The binder covers a surface of the bacterial toxin CbtA made mostly of loops, with a few residues from helices. The site offers exposed backbone for hydrogen bonding, nonpolar and aromatic side chains for packing, and some acidic groups.

Target sequence: MQTLPLTPQRTASSCPSPVEIWQKMLTHLLEQHYGLTLSDTPFSNEITIREHIDAGISLSDAVNFLVEKYELVRTDQPGFTTMEQSPFITPIDILRARQATGLMKRCGYKVVSDITRGKMSRLDQHH

Starting minibinder, 64 residues: SGYTREELEERYEDSRSDAIAYLRQTIPLIKYGLGSPETIERNMEKMREFIKETIYYAILLRLA

Structure prediction before any mutation:
Amino acid sequence: MQTLPLTPQRTASSCPSPVEIWQKMLTHLLEQHYGLTLSDTPFSNEITIREHIDAGISLSDAVNFLVEKYELVRTDQPGFTTMEQSPFITPIDILRARQATGLMKRCGYKVVSDITRGKMSRLDQHH
Amino acid sequence: SGYTREELEERYEDSRSDAIAYLRQTIPLIKYGLGSPETIERNMEKMREFIKETIYYAILLRLA
């Protein structure tokens, strides 16, 4: 039997917070494309992630700042073996990460897209 | 065995490219002090495994 909650009811664990979305996405992008863990980077600090989100910085820009600053090289070279590739995260990489993390099934595509593009949903703004 | 020469060439080039990528990524990690010792060791392990694969396919291509 369903209960009548004091607040609009949804389980908090069904959709991760914006910080958790960034953590999952960054973990995937760093591991798959650069051979790094989240803890290898400044994004191990949740405050750093929060600051990027609040500043409206896209996830791709956040990663690409690291790539440029530290001269990172991609570790993933599928397909043609000797072809030189750009070291930067592309929109296709972001799309694949959204799919691989399963976040869109938990939060819906709009919420994940807005958070990873540096656009907060109106539900995440202060009251 | 079961691979065509074209398949062996592709596997050779893929493993060689992967080994080079891990070598190239490891250098800036050391240069800038990014990445834990465990991350660097893991990336070097992957590089060594791809080198072994590259040599294996090189041998098969010579024998093909």
């Amino acid at each position: 039997m369903q209960t009548l909650p004091l607040t609009p009811q949804r389980t908090a664990s069904s959709c991760p917070s914006p910080v958790e979305i960034w953590q999952k996405m960054l973990t995937h992008l760093l591991e798959q494309h650069y051979g790094l863990t989240l803890s290898d980077t400044p994004f191990s600090n949740e405050i750093t992630i929060r600051e990027h989100i609040d500043a409206g910085i896209s996830l791709s820009d956040a990663v690409n700042f690291l790539v440029e600053k530290y001269e990172l090289v991609r570790t993933d070279q599928p397909g043609f073996t000797t072809m030189e590739q750009s070291p930067f995260i592309t929109p296709i990489d972001i799309l694949r990460a959204r799919q691989a993390t399963g976040l869109m099934k938990r939060c819906g595509y709009k919420v994940v897209s807005d958070i990873t593009r540096g656009k907060m949903s109106r539900l995440d703004q202060h009251h | 065995s079961g691979y065509t020469r074209e398949e062996l060439e592709e596997r050779y080039e893929d493993s060689r490219s992967d080994a080079i990528a891990y070598l190239r990524q490891t250098i800036p990690l050391i240069k800038y002090g990014l990445g834990s010792p465990e991350t660097i060791e893991r990336n070097m392990e992957k590089m060594r495994e791809f080198i072994k694969e590259t040599i294996y396919y090189a041998i098969l291509l010579r024998l093909a």

All structures and binding outcomes here are computational estimates, and none has been measured.

At the start, the binder's first helix lies along target residues Tyr70 to Thr75 and also reaches Tyr34 and Leu36. Its following loop and second helix meet the target's Gly35, Leu36, Asp40 and Tyr70. Each round alters the parent, meaning the best design so far.

## Round 1: position 18

Problem: Binder Asp18, in the first helix, only grazes target Thr75 and Gln77. What follows from changing aspartate 18 to glutamine?

Solution: Predicted affinity rises, and this design becomes the parent. Gln18 hydrogen-bonds to the target's Thr75 backbone and rests against Pro78. The benefit may owe less to these contacts than to removing a negative charge beside the target loop.

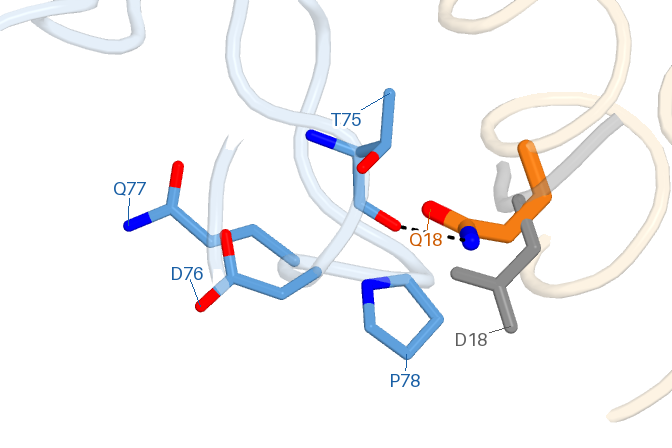
Aspartate 18 to glutamine, with the old side chain gray, the new one orange, and target Thr75 to Pro78 blue. The close-ups each come from a single predicted structure, whose polar contacts are dashed; the description keeps to bonds found in a majority of the models.

## Round 2: position 22

Problem: In the first helix, Tyr22 lies against target Thr75. How does changing tyrosine 22 to asparagine fare?

Solution: The variant is predicted to bind more weakly, so the parent stays. Asn22 hardly reaches Thr75, and binder Ser17 and Gln18 lose their hydrogen bonds to the target backbone at Gly79 and Thr75. The large ring probably helps hold this loop in place.

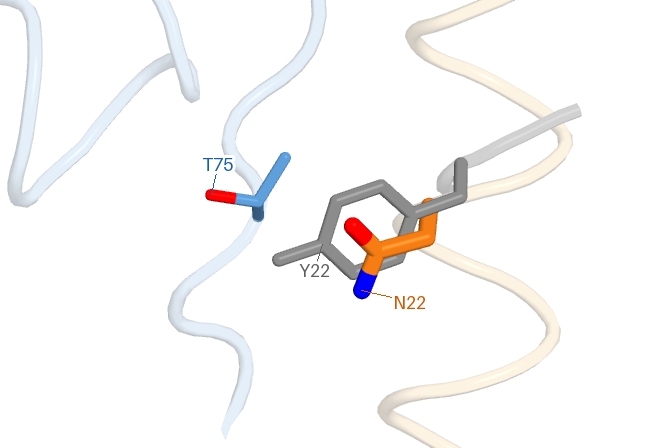
Tyrosine 22 to asparagine, beside target Thr75.

## Round 3: position 25

Problem: Gln25, in the first helix, hydrogen-bonds to the backbone of target Tyr34 and Val73 while touching Leu72, Val73 and Thr75. What happens on changing glutamine 25 to valine?

Solution: Predicted affinity falls sharply, and the substitution is dropped. The binder can no longer be placed reliably on the target. Short, nonpolar valine cannot form side-chain hydrogen bonds, so a link between separate target segments is probably lost.

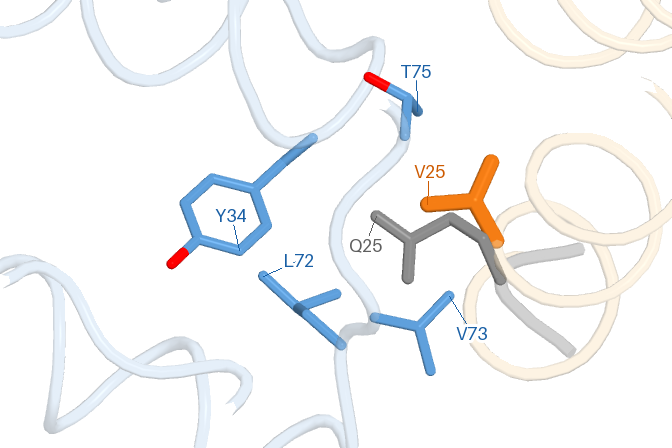
Glutamine 25 to valine, among target Tyr34, Leu72, Val73 and Thr75.

## Round 4: positions 24 and 36

Problem: The first helix's Arg24 leans on target Val73, and Ser36 in the binder's loop hydrogen-bonds to target Asp40 through both backbone and side chain. What comes of changing arginine 24 to alanine and serine 36 to glutamine together?

Solution: Predicted affinity is about the same, and neither is kept. Ala24 still touches Val73. Gln36 retains the backbone bond to Asp40 and trades the side-chain bond for one to the target's Ser39 backbone. Both positions seem tolerant, although opposing effects could cancel.

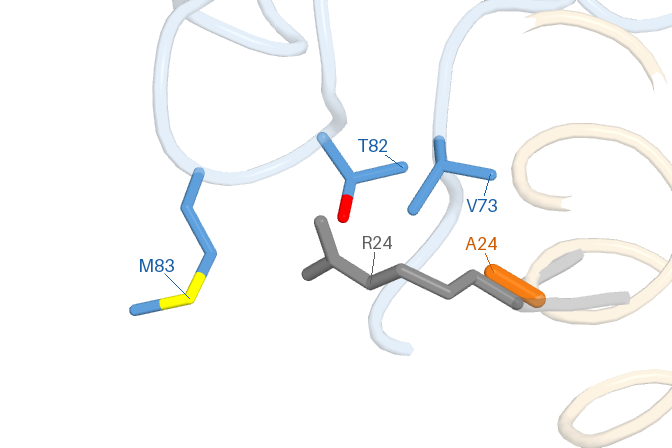
Arginine 24 to alanine, near target Val73, Thr82 and Met83.

## Round 5: position 18

Problem: Binder Gln18 bonds to the target's Thr75 backbone and contacts Pro78. What is the effect of changing glutamine 18 to proline?

Solution: The calculation finds little difference, and Gln18 stays. Pro18 makes no lasting target contact, and binder Asp14 loses its packing against Pro78. That proline does about as well suggests the earlier gain comes mainly from removing aspartate.

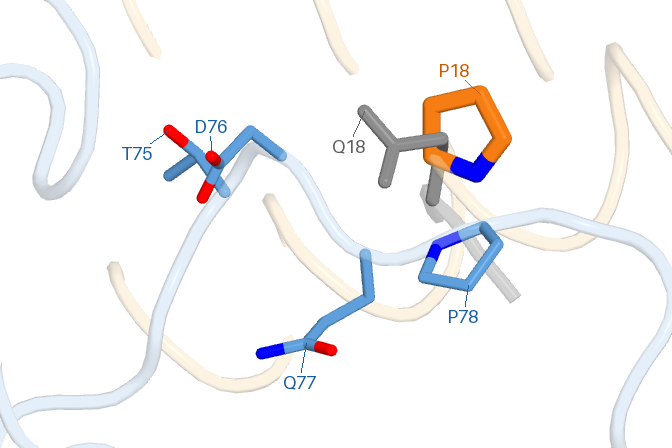
Glutamine 18 to proline, alongside target Thr75 to Pro78.

## Round 6: position 24

Problem: Binder Arg24 rests on target Val73. Does changing arginine 24 to leucine make a difference?

Solution: The variant is roughly level by the score and is not adopted. Leu24 contacts target Thr82 instead. The arginine's positive charge appears to contribute little here.

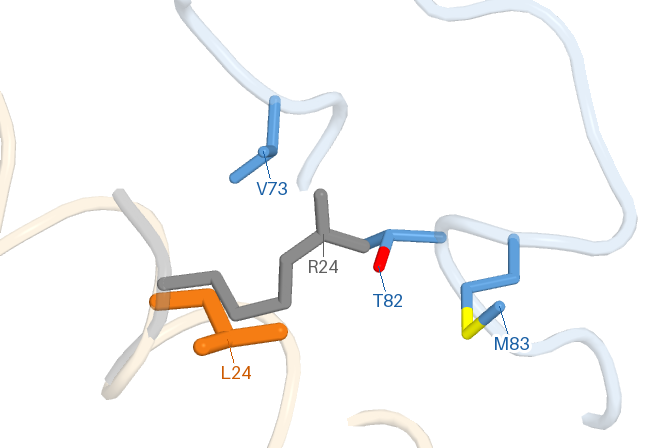
Arginine 24 to leucine, with target Val73, Thr82 and Met83.

## Round 7: positions 41 and 43

Problem: In the second helix, Glu41 has no persistent target contact, while Asn43 hydrogen-bonds to the backbone of target Gly35. What results from changing glutamate 41 to serine and asparagine 43 to leucine?

Solution: The design is predicted to bind much more tightly and becomes the parent. Ser41 also lacks steady contact, while Leu43 lies against target Gly35. Binder Pro28 gains contact with target Leu72, and Gln25 stops packing against Leu72 and Thr75. Glycine leaves its backbone accessible, which may suit a nonpolar cover, but neither substitution is tested alone, so the credit belongs to the pair.

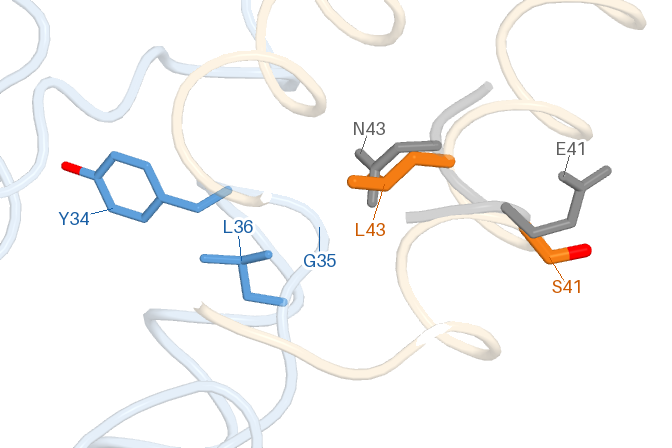
Asparagine 43 to leucine and glutamate 41 to serine, with target Tyr34, Gly35 and Leu36.

## Round 8: position 13

Problem: Glu13, in the first helix, just brushes target Gly79. What does reversing its charge, from glutamate 13 to arginine, do?

Solution: Predicted affinity hardly moves, and the parent stands. Arg13 is equally peripheral, and binder Pro28 loses contact with target Leu72. Charge probably matters little at this edge.

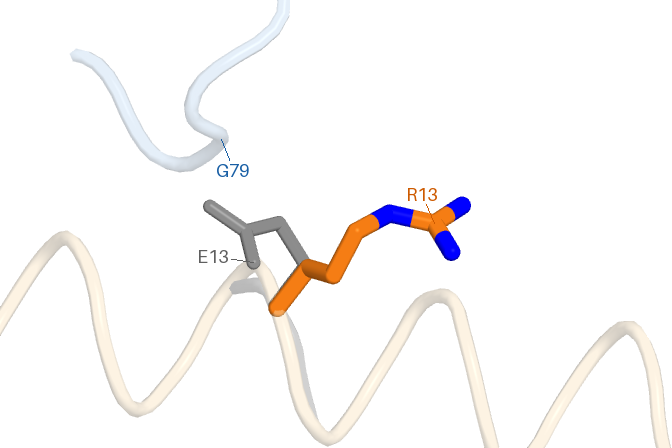
Glutamate 13 to arginine, near target Gly79.

## Round 9: position 25

Problem: Binder Gln25 still bonds to the backbone of target Tyr34 and Val73 and sits against Val73. How does the calculation treat glutamine 25 to arginine?

Solution: It is strongly disfavored by the calculation and discarded. No dependable bound arrangement emerges. Arginine can donate hydrogen bonds, but it is longer, charged and lacks the amide's acceptor oxygen, so it probably cannot match the backbone groups here.

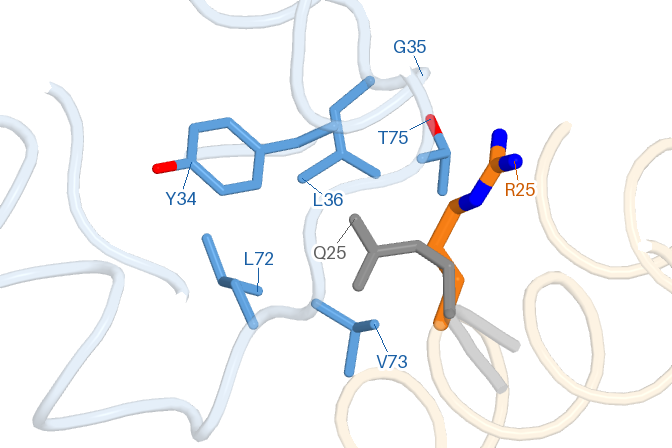
Glutamine 25 to arginine, amid target Tyr34 to Leu36, Leu72, Val73 and Thr75.

## Round 10: position 43

Problem: Binder Leu43 covers target Gly35. What follows from changing leucine 43 to phenylalanine?

Solution: The two are predicted to bind about equally, so Leu43 remains. Phe43 touches target Gly35 and Leu36, and binder Gln25 regains its packing with Leu72 and Thr75. Either nonpolar side chain seems adequate, and extra contacts need not raise predicted affinity.

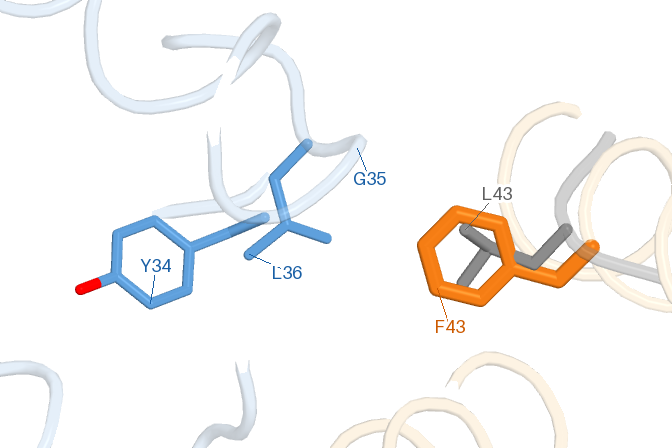
Leucine 43 to phenylalanine, beside target Tyr34, Gly35 and Leu36.

## Round 11: position 21

Problem: Ala21, in the first helix, makes only glancing contact with target Val73, Arg74 and Thr75. What happens on changing alanine 21 to leucine?

Solution: The variant is inferior by the score and is set aside. Leu21 presses against Thr75, while binder Pro28 loses target Leu72. The added bulk may shift how the helix sits on the target loop.

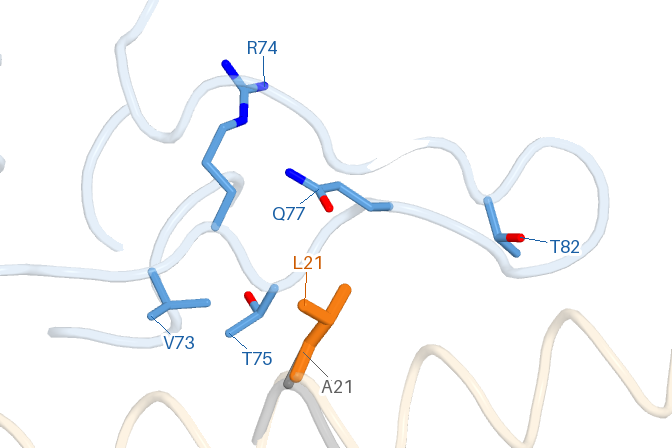
Alanine 21 to leucine, with target Val73 to Thr75, Gln77 and Thr82.

## Round 12: position 25

Problem: The amide of binder Gln25 links the backbone of target Tyr34 and Val73. How does changing glutamine 25 to isoleucine turn out?

Solution: This design is predicted to bind far more weakly, and Gln25 is retained. Ile25 nestles against target Tyr34, Leu72, Val73 and Thr75, but the hydrogen bonds are gone. Nonpolar packing apparently cannot make up for leaving those backbone groups without their partner.

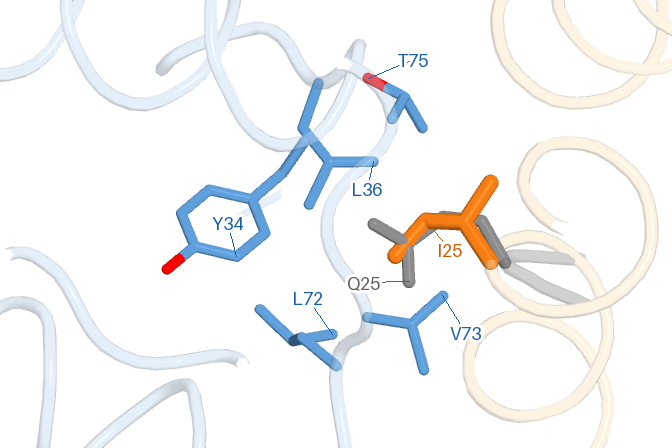
Glutamine 25 to isoleucine, among target Tyr34, Leu36, Leu72, Val73 and Thr75.

## Round 13: positions 22 and 25

Problem: Binder Tyr22 contacts target Thr75, one helical turn from Gln25 and its bonds to target Tyr34 and Val73. What comes of combining tyrosine 22 to asparagine with glutamine 25 to tryptophan?

Solution: Predicted affinity falls steeply, and the parent is unchanged. The modelled complex is too uncertain to assign contacts. Asn22 is already disfavored alone in an earlier parent, and bulky tryptophan probably adds to the damage by displacing the amide's bonds, though their shares cannot be separated.

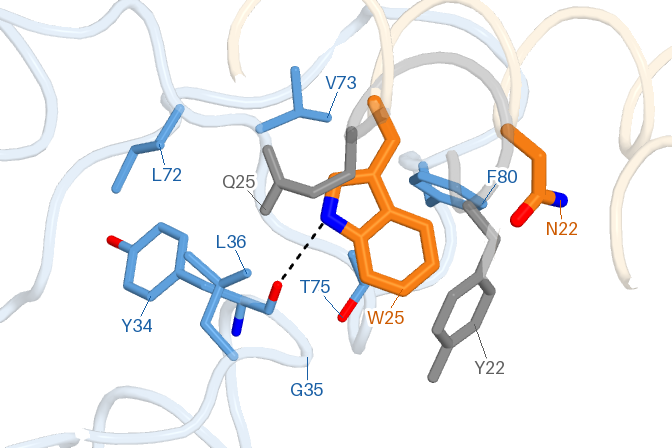
Glutamine 25 to tryptophan and tyrosine 22 to asparagine, with target residues including Tyr34, Val73, Thr75 and Phe80.

## Round 14: position 34

Problem: Leu34, in the binder's loop, lies against target Tyr70. What is the effect of changing leucine 34 to asparagine?

Solution: The calculation disfavors it, so Leu34 stays. Asn34 only skims target Asp40 and Tyr70. Binder Gly35 loses its backbone-to-backbone hydrogen bond with Asp40, and binder Pro28 parts from target Leu72. Nonpolar contact with the tyrosine ring probably helps position the binder's loop.

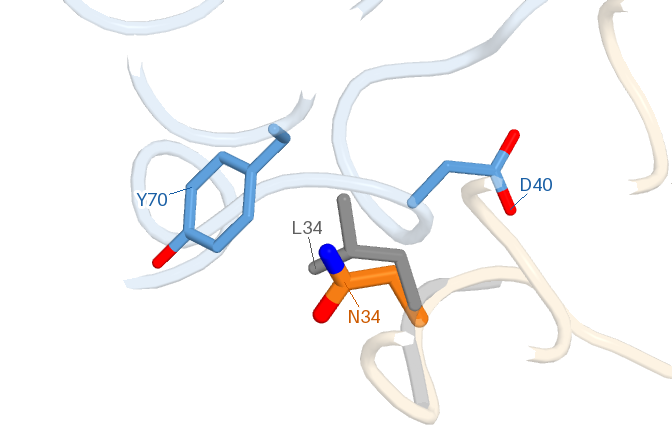
Leucine 34 to asparagine, near target Asp40 and Tyr70.

## Round 15: position 17

Problem: Ser17, in the first helix, touches target Gly79 and hydrogen-bonds to its backbone. How does changing serine 17 to isoleucine fare?

Solution: Weaker binding is predicted, and the substitution is not kept. Ile17 contacts target Gln77 instead. Binder Gln18 gains a bond to the Gln77 backbone, but both it and Asp14 lose their packing against target Pro78. A small hydroxyl group seems to fit this loop better than a branched hydrocarbon.

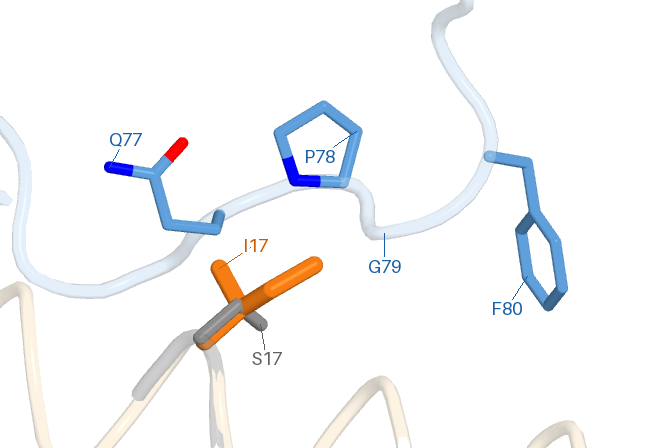
Serine 17 to isoleucine, alongside target Gln77 to Phe80.

## Round 16: position 14

Problem: Asp14, in the first helix, rests on target Pro78 and bonds to the Gly79 backbone. Does changing aspartate 14 to asparagine matter?

Solution: Predicted affinity is essentially unchanged, and Asp14 remains. Asn14 makes the same contacts, suggesting that shape and hydrogen bonding count for more than charge here.

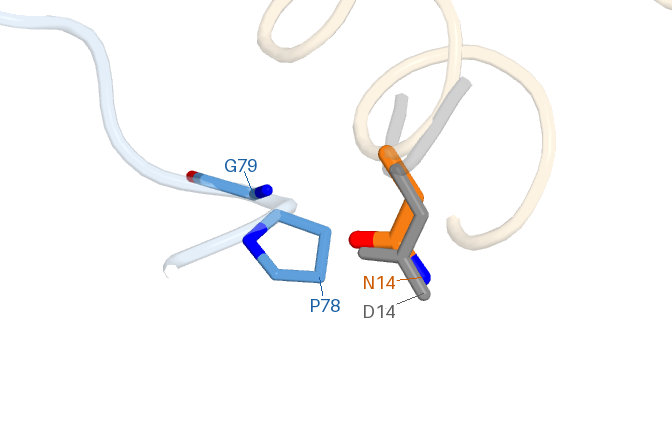
Aspartate 14 to asparagine, beside target Pro78 and Gly79.

## Round 17: position 28

Problem: Pro28, within the first helix, sits against target Glu71 and Leu72. What results from changing proline 28 to alanine?

Solution: The variant is superior by the score and becomes the parent. Ala28 only lightly meets target Tyr70, Glu71 and Leu72, while binder Gln25 recovers its packing against Leu72. Alanine's own contacts do not explain the gain. It restores the backbone NH that proline lacks, which may steady the helix near Gln25.

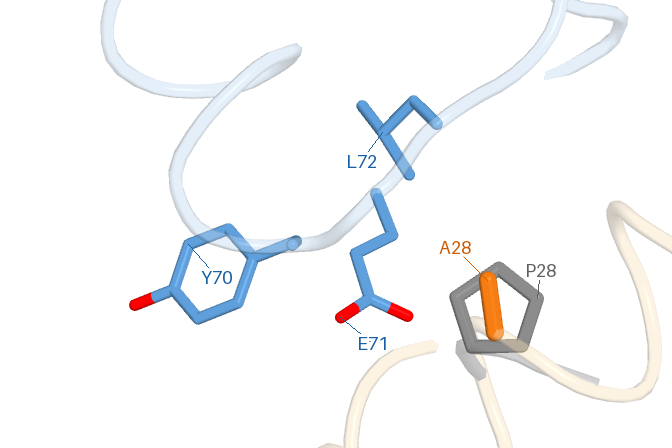
Proline 28 to alanine, with target Tyr70, Glu71 and Leu72.

## What the predictions favor

The best design carries aspartate 18 to glutamine, proline 28 to alanine, glutamate 41 to serine and asparagine 43 to leucine. It is predicted to bind much more tightly than the starting design, and its interface is modelled with confidence.

Final sequence: SGYTREELEERYEDSRSQAIAYLRQTIALIKYGLGSPETISRLMEKMREFIKETIYYAILLRLA

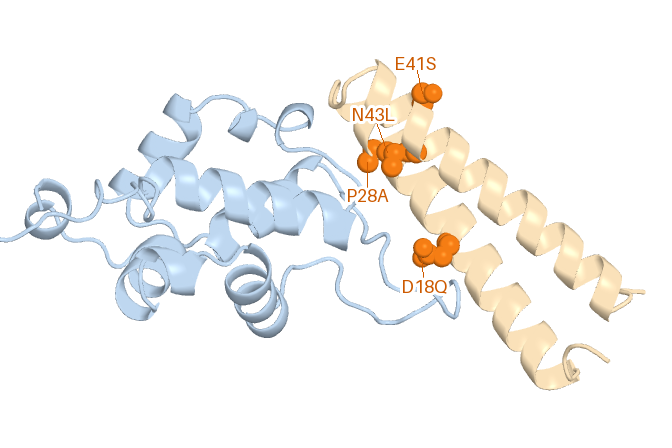
The final complex, with the target pale blue, the binder pale orange, and side chains that differ from the start as orange spheres.

Above all, the predictions favor glutamine at binder position 25, bridging the backbone of target Tyr34 and Val73. Along the target loop from Thr75 to Gly79, they favor a binder with aspartate or asparagine at 14, a small hydrogen-bonding serine at 17, an uncharged residue at 18, compact alanine at 21 and the tyrosine ring at 22. Alanine is preferred to proline at 28, while positions 13 and 24 tolerate the substitutions tried.

Nonpolar side chains appear to suit binder position 34, against target Tyr70, and position 43, over target Gly35, although the gain at 43 is seen only together with Ser41. The best design also keeps polar partners for the target's acids: binder Lys31 forms a salt bridge and Tyr32 a hydrogen bond with Glu71, while binder Ser36 and Thr39 hydrogen-bond to Asp40. No round isolates their contributions.

The predictions argue against added bulk at 17 or 21, against trading the packing side chains at 22 or 34 for a short polar one, and most strongly against replacing Gln25.